# Side-chain changes in a minibinder against Picrophilus torridus acylphosphatase

This site on *Picrophilus torridus* acylphosphatase poses a problem of mixed chemistry. An exposed strand carries aromatic rings among charged side chains, and a binder must compete with water for its polar groups while fitting against its nonpolar ones. All structures and binding outcomes here are computed, not measured.

Target sequence: MYIFHGRVQGIGLRARTYSMAKSLGLSGYIKNRDDGTVEAVFQGDEEKIKRIIEYIKGIAYIEKIDYFDDDVKYNDFQIRY

Starting binder, 68 residues: QLRPIPLERVGDVVARRFSDGKLRAALPTPSGREYYLNIDRATLAQLRDPATRQAVIDALEAKVRLLE

Co-folded model of the target and the binder:
């Protein structure tokens, strides 16, 4: 699980990330948090995970990214609310 | 909300309990990313023990390198 800090909400990040994750065949989710951060899980090919993180960095002002272990397996990619 | 409460500092590694009840090791990196890796109570005990601590730190750092 990744937490993206910076100017990450209100910029269409969830919709653009959803489309890219589907294109790359990644599983997981993307969600806005109440604290203004974006929470995301990416599962699949490691190179494609690196690609979608770089994609996010290219469309948002990222101050930092935190990583947390996640034990849950996902079969699709969803926007969560 | 994930809200860390520091429990143990061992060199550059900090074991923290989060508001979800999970115990995690926080590792610093040159990239500026913070990595919070799940640990159990046995692993925390190994971090507290000078005889086993370095082996646990090495394993956690190796996982971070794979995630970078």
């Amino acid at each position: 699980m990744y937490i993206f800090h910076g100017r990450v909400q209100g910029i269409g990040l969830r919709a653009r990330t959803y489309s890219m994750a589907k294109s790359l065949g990644l599983s997981g989710y993307i969600k806005n948090r109440d604290d203004g951060t974006v929470e995301a899980v990416f599962q699949g090919d490691e190179e494609k995970i690196k690609r979608i993180i770089e994609y996010i960095k290219g469309i948002a002002y990222i101050e930092k990214i935190d990583y947390f272990d996640d034990d849950v397996k996902y079969n699709d990619f969803q926007i969560r609310y | 909300q994930l809200r860390p409460i520091p429990l143990e500092r061992v060199g550059d590694v900090v074991a923290r309990r989060f508001s979800d009840g999970k115990l995690r090791a926080a590792l610093p990196t040159p990239s500026g990313r913070e990595y919070y890796l799940n640990i159990d109570r046995a692993t925390l005990a190994q971090l507290r023990d000078p005889a086993t601590r370095q082996a646990v730190i090495d394993a956690l750092e190796a996982k971070v390198r794979l995630l970078e």

Each step is compared with the parent, the best design so far.

## Step 1: Leu2Val and Arg24Val

Binder Leu2, in a loop, and Arg24, on strand 3, both rest against target Phe68. Changing them to valine is predicted to be detrimental to binding, and the parent stays. No reliable pose emerges. Valine may be too short to reach the ring, though neither change is tested alone.

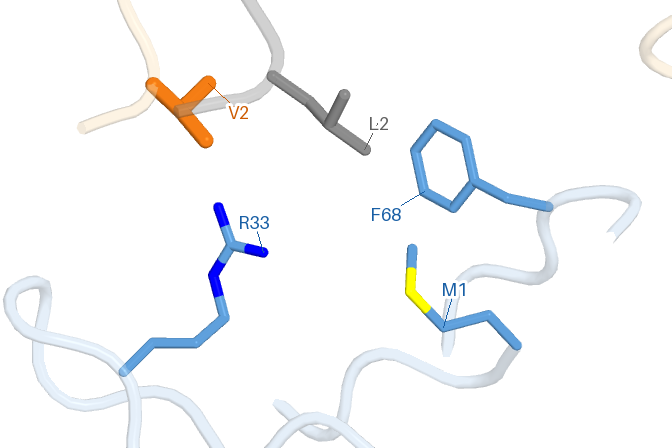
Leu2Val overlaid on the parent's pose, with the old side chain gray, the new one orange, and target Met1, Arg33 and Phe68 blue. In every panel, a dashed line is a polar contact in that particular model; the text counts only contacts that most of the models share.

## Step 2: Gln1Asn and Leu67Gln

The binder's terminal Gln1 grazes target Arg33 and Asp35, while Leu67 on helix 2 lies against target Tyr67. The variant is modelled to engage the target less strongly than the parent and is dropped. Its placement is uncertain. A polar amide probably suits Tyr67 less than leucine does, but Gln1Asn may contribute.

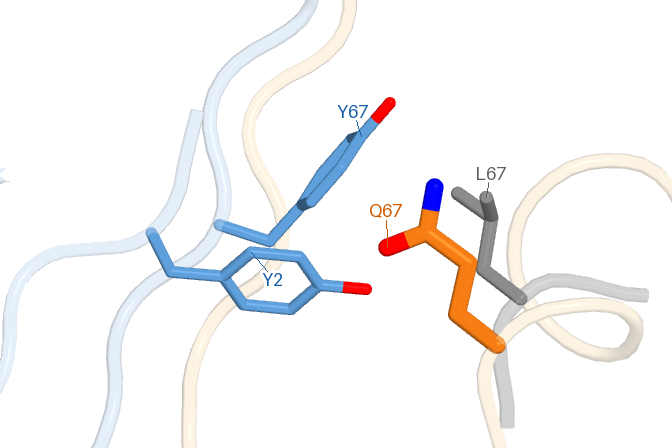
Leu67Gln overlaid on the parent's pose, near target Tyr2 and Tyr67.

## Step 3: Tyr35Ser and Leu37Asn

On binder strand 4, Tyr35 and Leu37 both contact target Tyr67, and Leu37 also meets target Asp69. Together the changes are expected to make the binder stick less tightly, so neither is kept. No dependable pose results, perhaps because small polar side chains leave the ring uncovered.

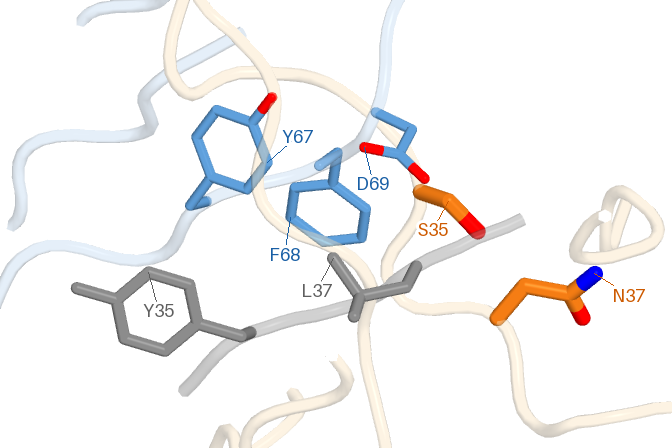
Tyr35Ser and Leu37Asn on the parent's pose, with target Tyr67, Phe68 and Asp69.

## Step 4: Phe18Met and Leu66Tyr

Binder Phe18, on strand 2, sits against target Phe68, and Leu66, on helix 2, brushes target Glu46. The pair renders the binder less potent in the prediction and is discarded. The complex is poorly defined. Lost ring-to-ring packing is plausible, but cannot be separated from the added bulk at position 66.

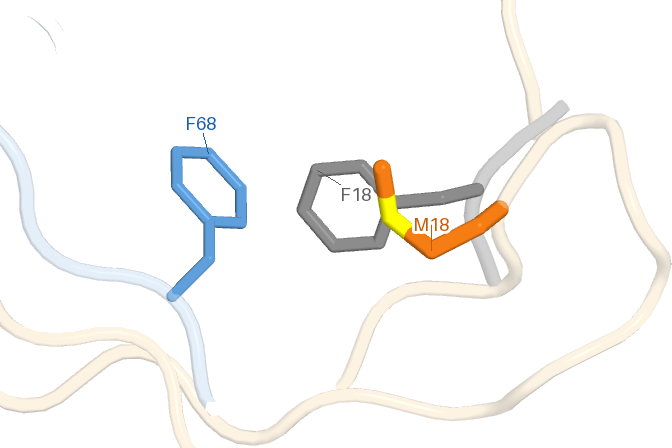
Phe18Met on the parent's pose, beside target Phe68.

## Step 5: Tyr36Lys

Binder Tyr36, on strand 4, pairs its backbone with target Tyr67 and Asp69 and leans on Phe68. Predicted affinity with lysine stands below that of the parent, which is retained. No clear pose is found. Lysine has the same backbone groups, so the likely loss is the ring's broad packing surface.

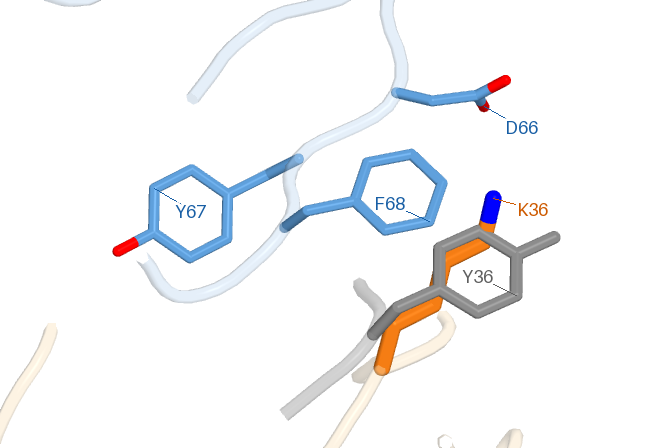
Tyr36Lys on the parent's pose, with target Asp66, Tyr67 and Phe68.

## Step 6: Arg33Thr

Binder Arg33, on strand 4, touches target Ile65 and lies near the positive charge of target Lys57. Threonine is predicted to be highly beneficial for binding and is carried forward.

Thr33 still meets Ile65, and binder Glu34 gains a backbone hydrogen bond to that residue, while binder Leu37 loses its packing with target Asp69. Relief of charge repulsion probably helps, as may the preference of β-branched threonine for strands.

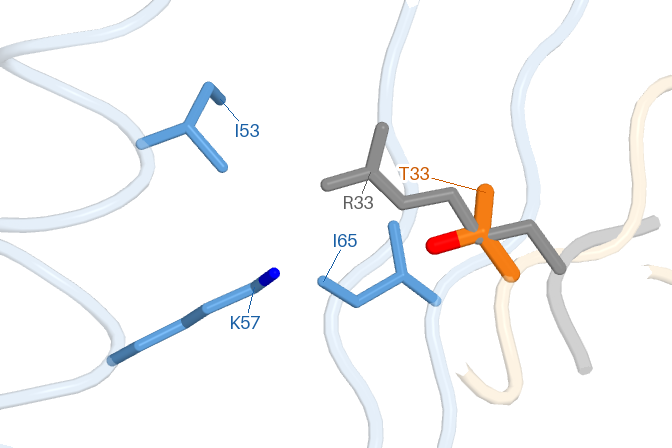
Arg33Thr with target Ile53, Lys57 and Ile65.

## Step 7: Asn38Gln and Leu66Asn

Binder Asn38, on strand 4, nestles against target Asp69 and shares a backbone hydrogen bond with it. Binder Leu66 skims target Glu46. The variant is computed to engage the target far less strongly than the parent and is rejected. It has no settled pose. Glutamine may be too long here, although either change could be responsible.

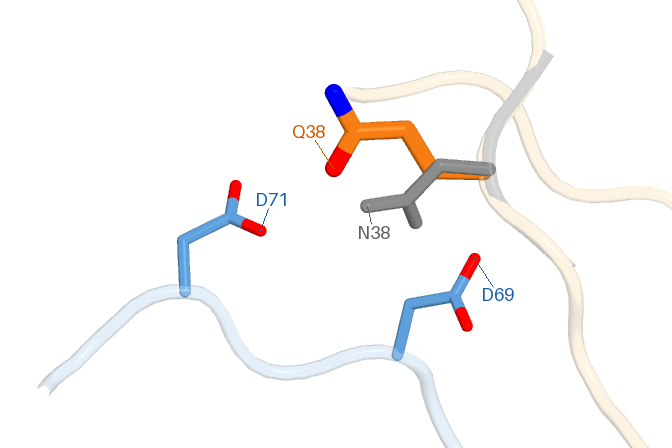
Asn38Gln on the parent's pose, near target Asp69 and Asp71.

## Step 8: Leu37Asn

In this parent, binder Leu37 lies against target Tyr67. Asparagine is expected to make the binder stick far less tightly, so leucine stays. The variant cannot be placed reliably. Since the side chains are similar in size, the loss likely reflects a need for nonpolar surface.

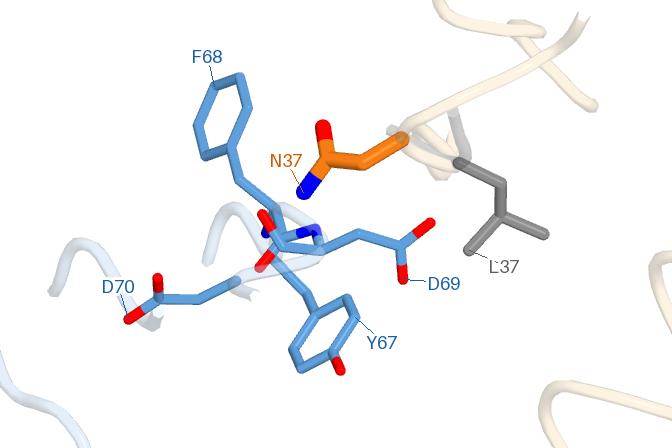
Leu37Asn on the parent's pose, with target Tyr67, Phe68, Asp69 and Asp70.

## Step 9: Asn38Ala

This change trims binder Asn38, the neighbor of target Asp69, to a methyl side chain. It renders the binder far less potent in the model and is not kept. There is no trustworthy pose. Although the parent's hydrogen bond involves backbone, the asparagine side chain appears to matter, perhaps through packing or local shape.

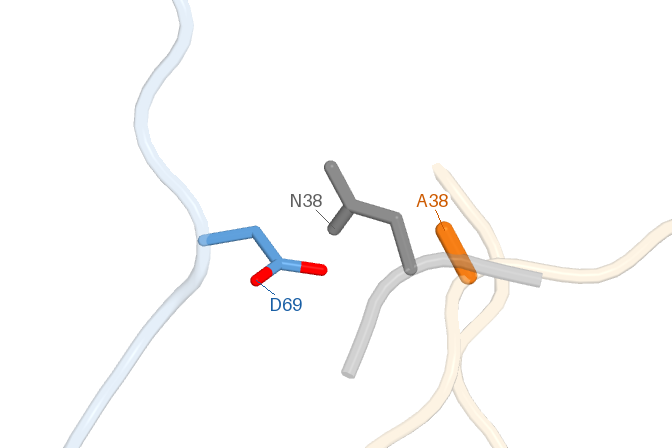
Asn38Ala on the parent's pose, beside target Asp69.

## Step 10: Glu34Thr

Binder Glu34, on strand 4, forms a salt bridge with target Lys64, sits near the like-charged Asp66, and pairs its backbone with Ile65 and Tyr67. Computed affinity with threonine stands above the parent's, making this the new parent.

Thr34 keeps the pairing, and binder Gly32 adds a backbone hydrogen bond to target Ile65. Longer strand pairing and less repulsion apparently outweigh the lost salt bridge.

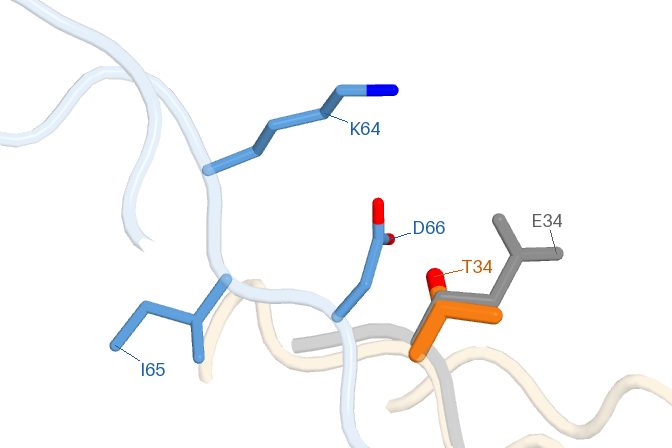
Glu34Thr with target Lys64, Ile65 and Asp66.

## Step 11: Thr34Phe

Binder Thr34 meets target Ile65 and Tyr67 through backbone hydrogen bonds. Phenylalanine is predicted to be severely detrimental to binding, and threonine remains. No convincing pose forms. A bulky ring may obstruct the pairing that both glutamate and threonine allow.

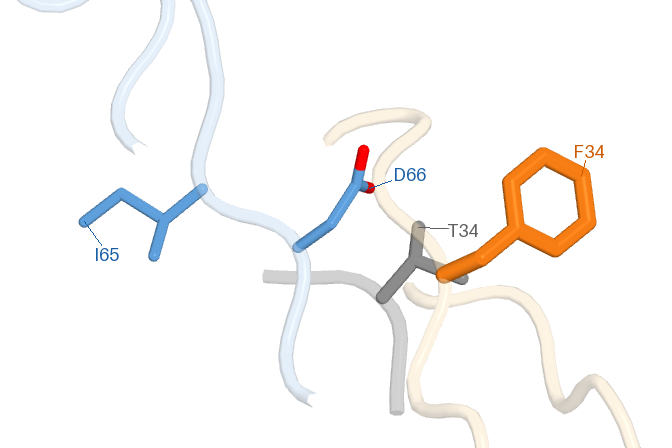
Thr34Phe with target Ile65 and Asp66.

## Step 12: Tyr36Thr

Binder Tyr36 now spreads across target Asp66, Tyr67 and Phe68, besides making its backbone bonds. The threonine variant is modelled to engage the target less strongly than the parent and is set aside.

Thr36 retains those bonds and the Phe68 contact, and binder Leu37 regains target Asp69. However, packing from position 36 onto Asp66 and Tyr67 disappears, binder Arg24 leaves Phe68, and binder Gly32 loses its bond to Ile65. As with lysine, the missing ring seems the likely cause.

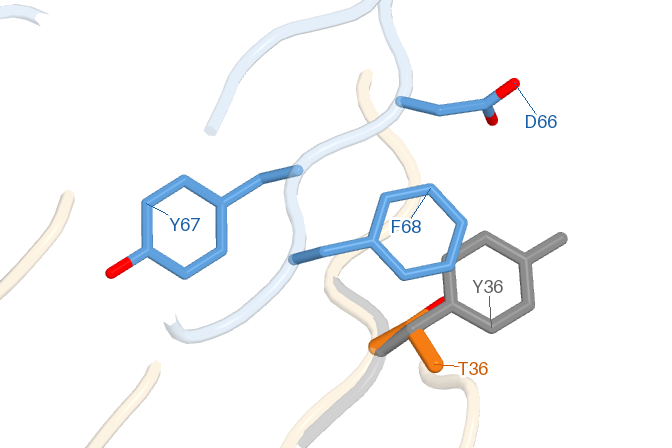
Tyr36Thr with target Asp66, Tyr67 and Phe68.

## Step 13: Leu37Asn

With Thr34 in place, binder Leu37 only grazes target Tyr67 and Asp69. Asparagine is expected to make this binder stick far less tightly, and the parent stands. Again no firm pose results. Such light contacts do not explain the loss, so leucine may also support the binder's own fold.

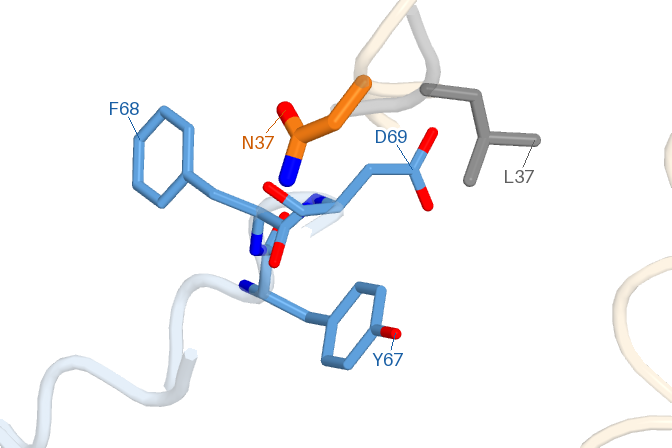
Leu37Asn on the parent's pose, near target Tyr67, Phe68 and Asp69.

## Step 14: Gln1Met

Binder Gln1 makes a hydrogen bond to target Asp35 in this parent. Methionine renders the binder neither more nor less potent in the prediction and is not adopted. Met1 finds no lasting target contact, suggesting that the terminal hydrogen bond is worth little.

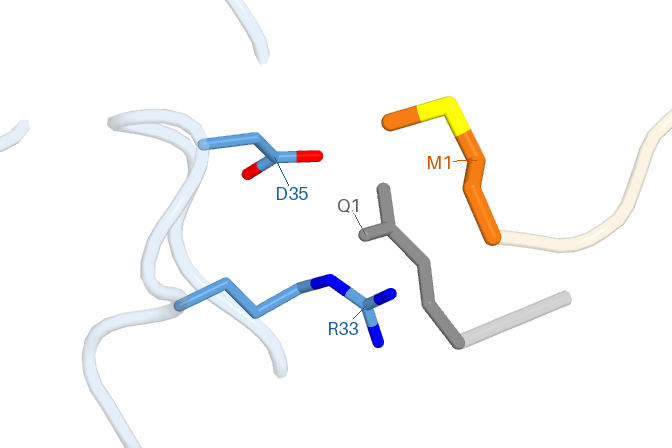
Gln1Met with target Arg33 and Asp35.

## Step 15: Leu66Arg

Binder Leu66 makes only glancing contact with target Glu46. Predicted affinity with arginine stands above the parent's, and the change is kept. Arg66 lightly touches target Glu46 and Lys50. A long charged side chain may suit this polar rim, possibly through attraction to Glu46, but no salt bridge appears.

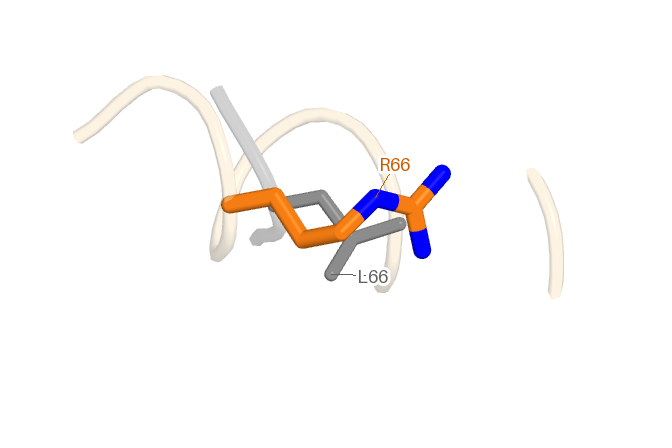
Leu66Arg, with no target residue close enough to draw.

## Step 16: Pro4Ser and Arg41Asp

Neither binder Pro4, on strand 1, nor Arg41, on helix 1, has a steady contact with the target. The pair of changes is predicted to be highly beneficial for binding, and both enter the parent.

The new residues also lack steady target contacts. Binder Tyr36 picks up packing with target Tyr67, a contact also seen earlier, which hardly explains so large a gain. Serine restores a backbone NH to a strand and aspartate shifts the binder's charge, so either could act indirectly.

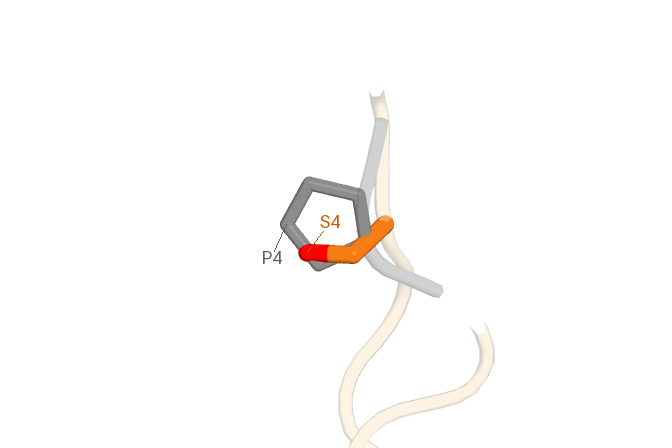
Pro4Ser, with no target residue near enough to show.

## Step 17: Glu68Gln

The binder's terminal Glu68 brushes target Lys50. The glutamine variant is computed to engage the target less strongly than the parent, so glutamate stays. Gln68 makes a backbone hydrogen bond to Lys50, but binder Gly32 loses its bond to target Ile65. That loss, or weaker attraction to the lysine, may account for the result.

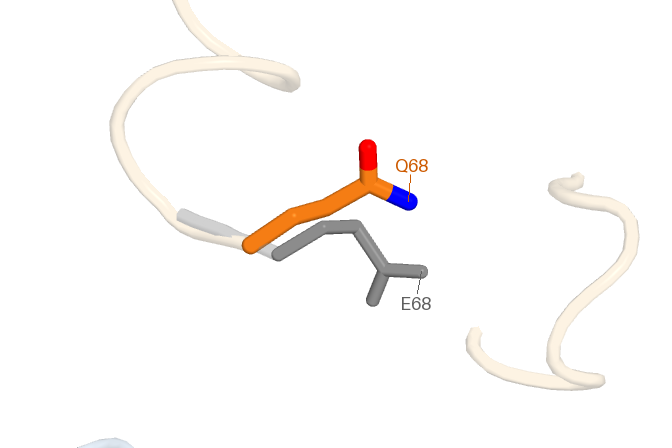
Glu68Gln, with no target residue within drawing range.

## The resulting design

The best design comes from step 16 and carries Pro4Ser, Arg33Thr, Glu34Thr, Arg41Asp and Leu66Arg. It is predicted to bind far better than the start, with a confidently modelled interface.

Final sequence: QLRSIPLERVGDVVARRFSDGKLRAALPTPSGTTYYLNIDDATLAQLRDPATRQAVIDALEAKVRRLE

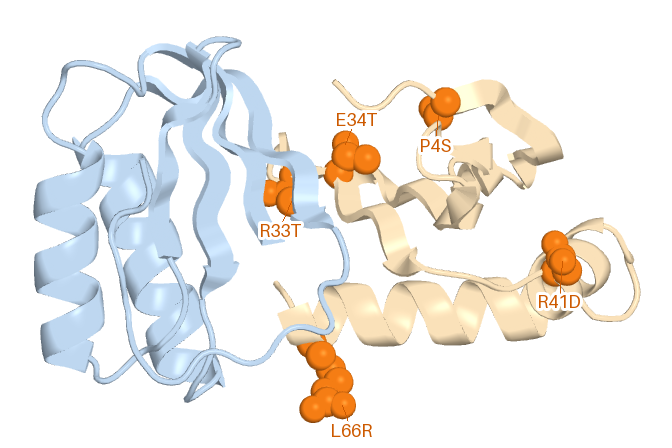
The final complex, with the target pale blue, the binder pale orange, and side chains that differ from the start as orange spheres.

## What this target wants from a binder

The predictions favor a binder strand, residues 32 to 38, whose backbone pairs with target Ile65, Tyr67 and Asp69. Small, neutral, strand-forming threonine suits binder positions 33 and 34. Position 36 does best with an aromatic ring, 37 with nonpolar leucine, and 38 with asparagine.

Around that strand, binder Phe18, Arg24 and Tyr36 cover target Phe68, while binder Tyr35, Leu37 and Leu67 cover target Tyr67. Of these, positions 18, 24, 35 and 67 are tested only in paired changes. Binder Lys63 forms a salt bridge with target Asp69 but is never varied. At the rim, the predictions favor binder Arg66 and Glu68 near target Glu46 and Lys50, and away from the interface they favor Ser4 and Asp41 as a pair.

They argue against a positive charge near target Lys57, a bulky ring at binder position 34, trimming binder Asn38, and swapping the side chains that cover the target's aromatic rings for smaller or more polar ones.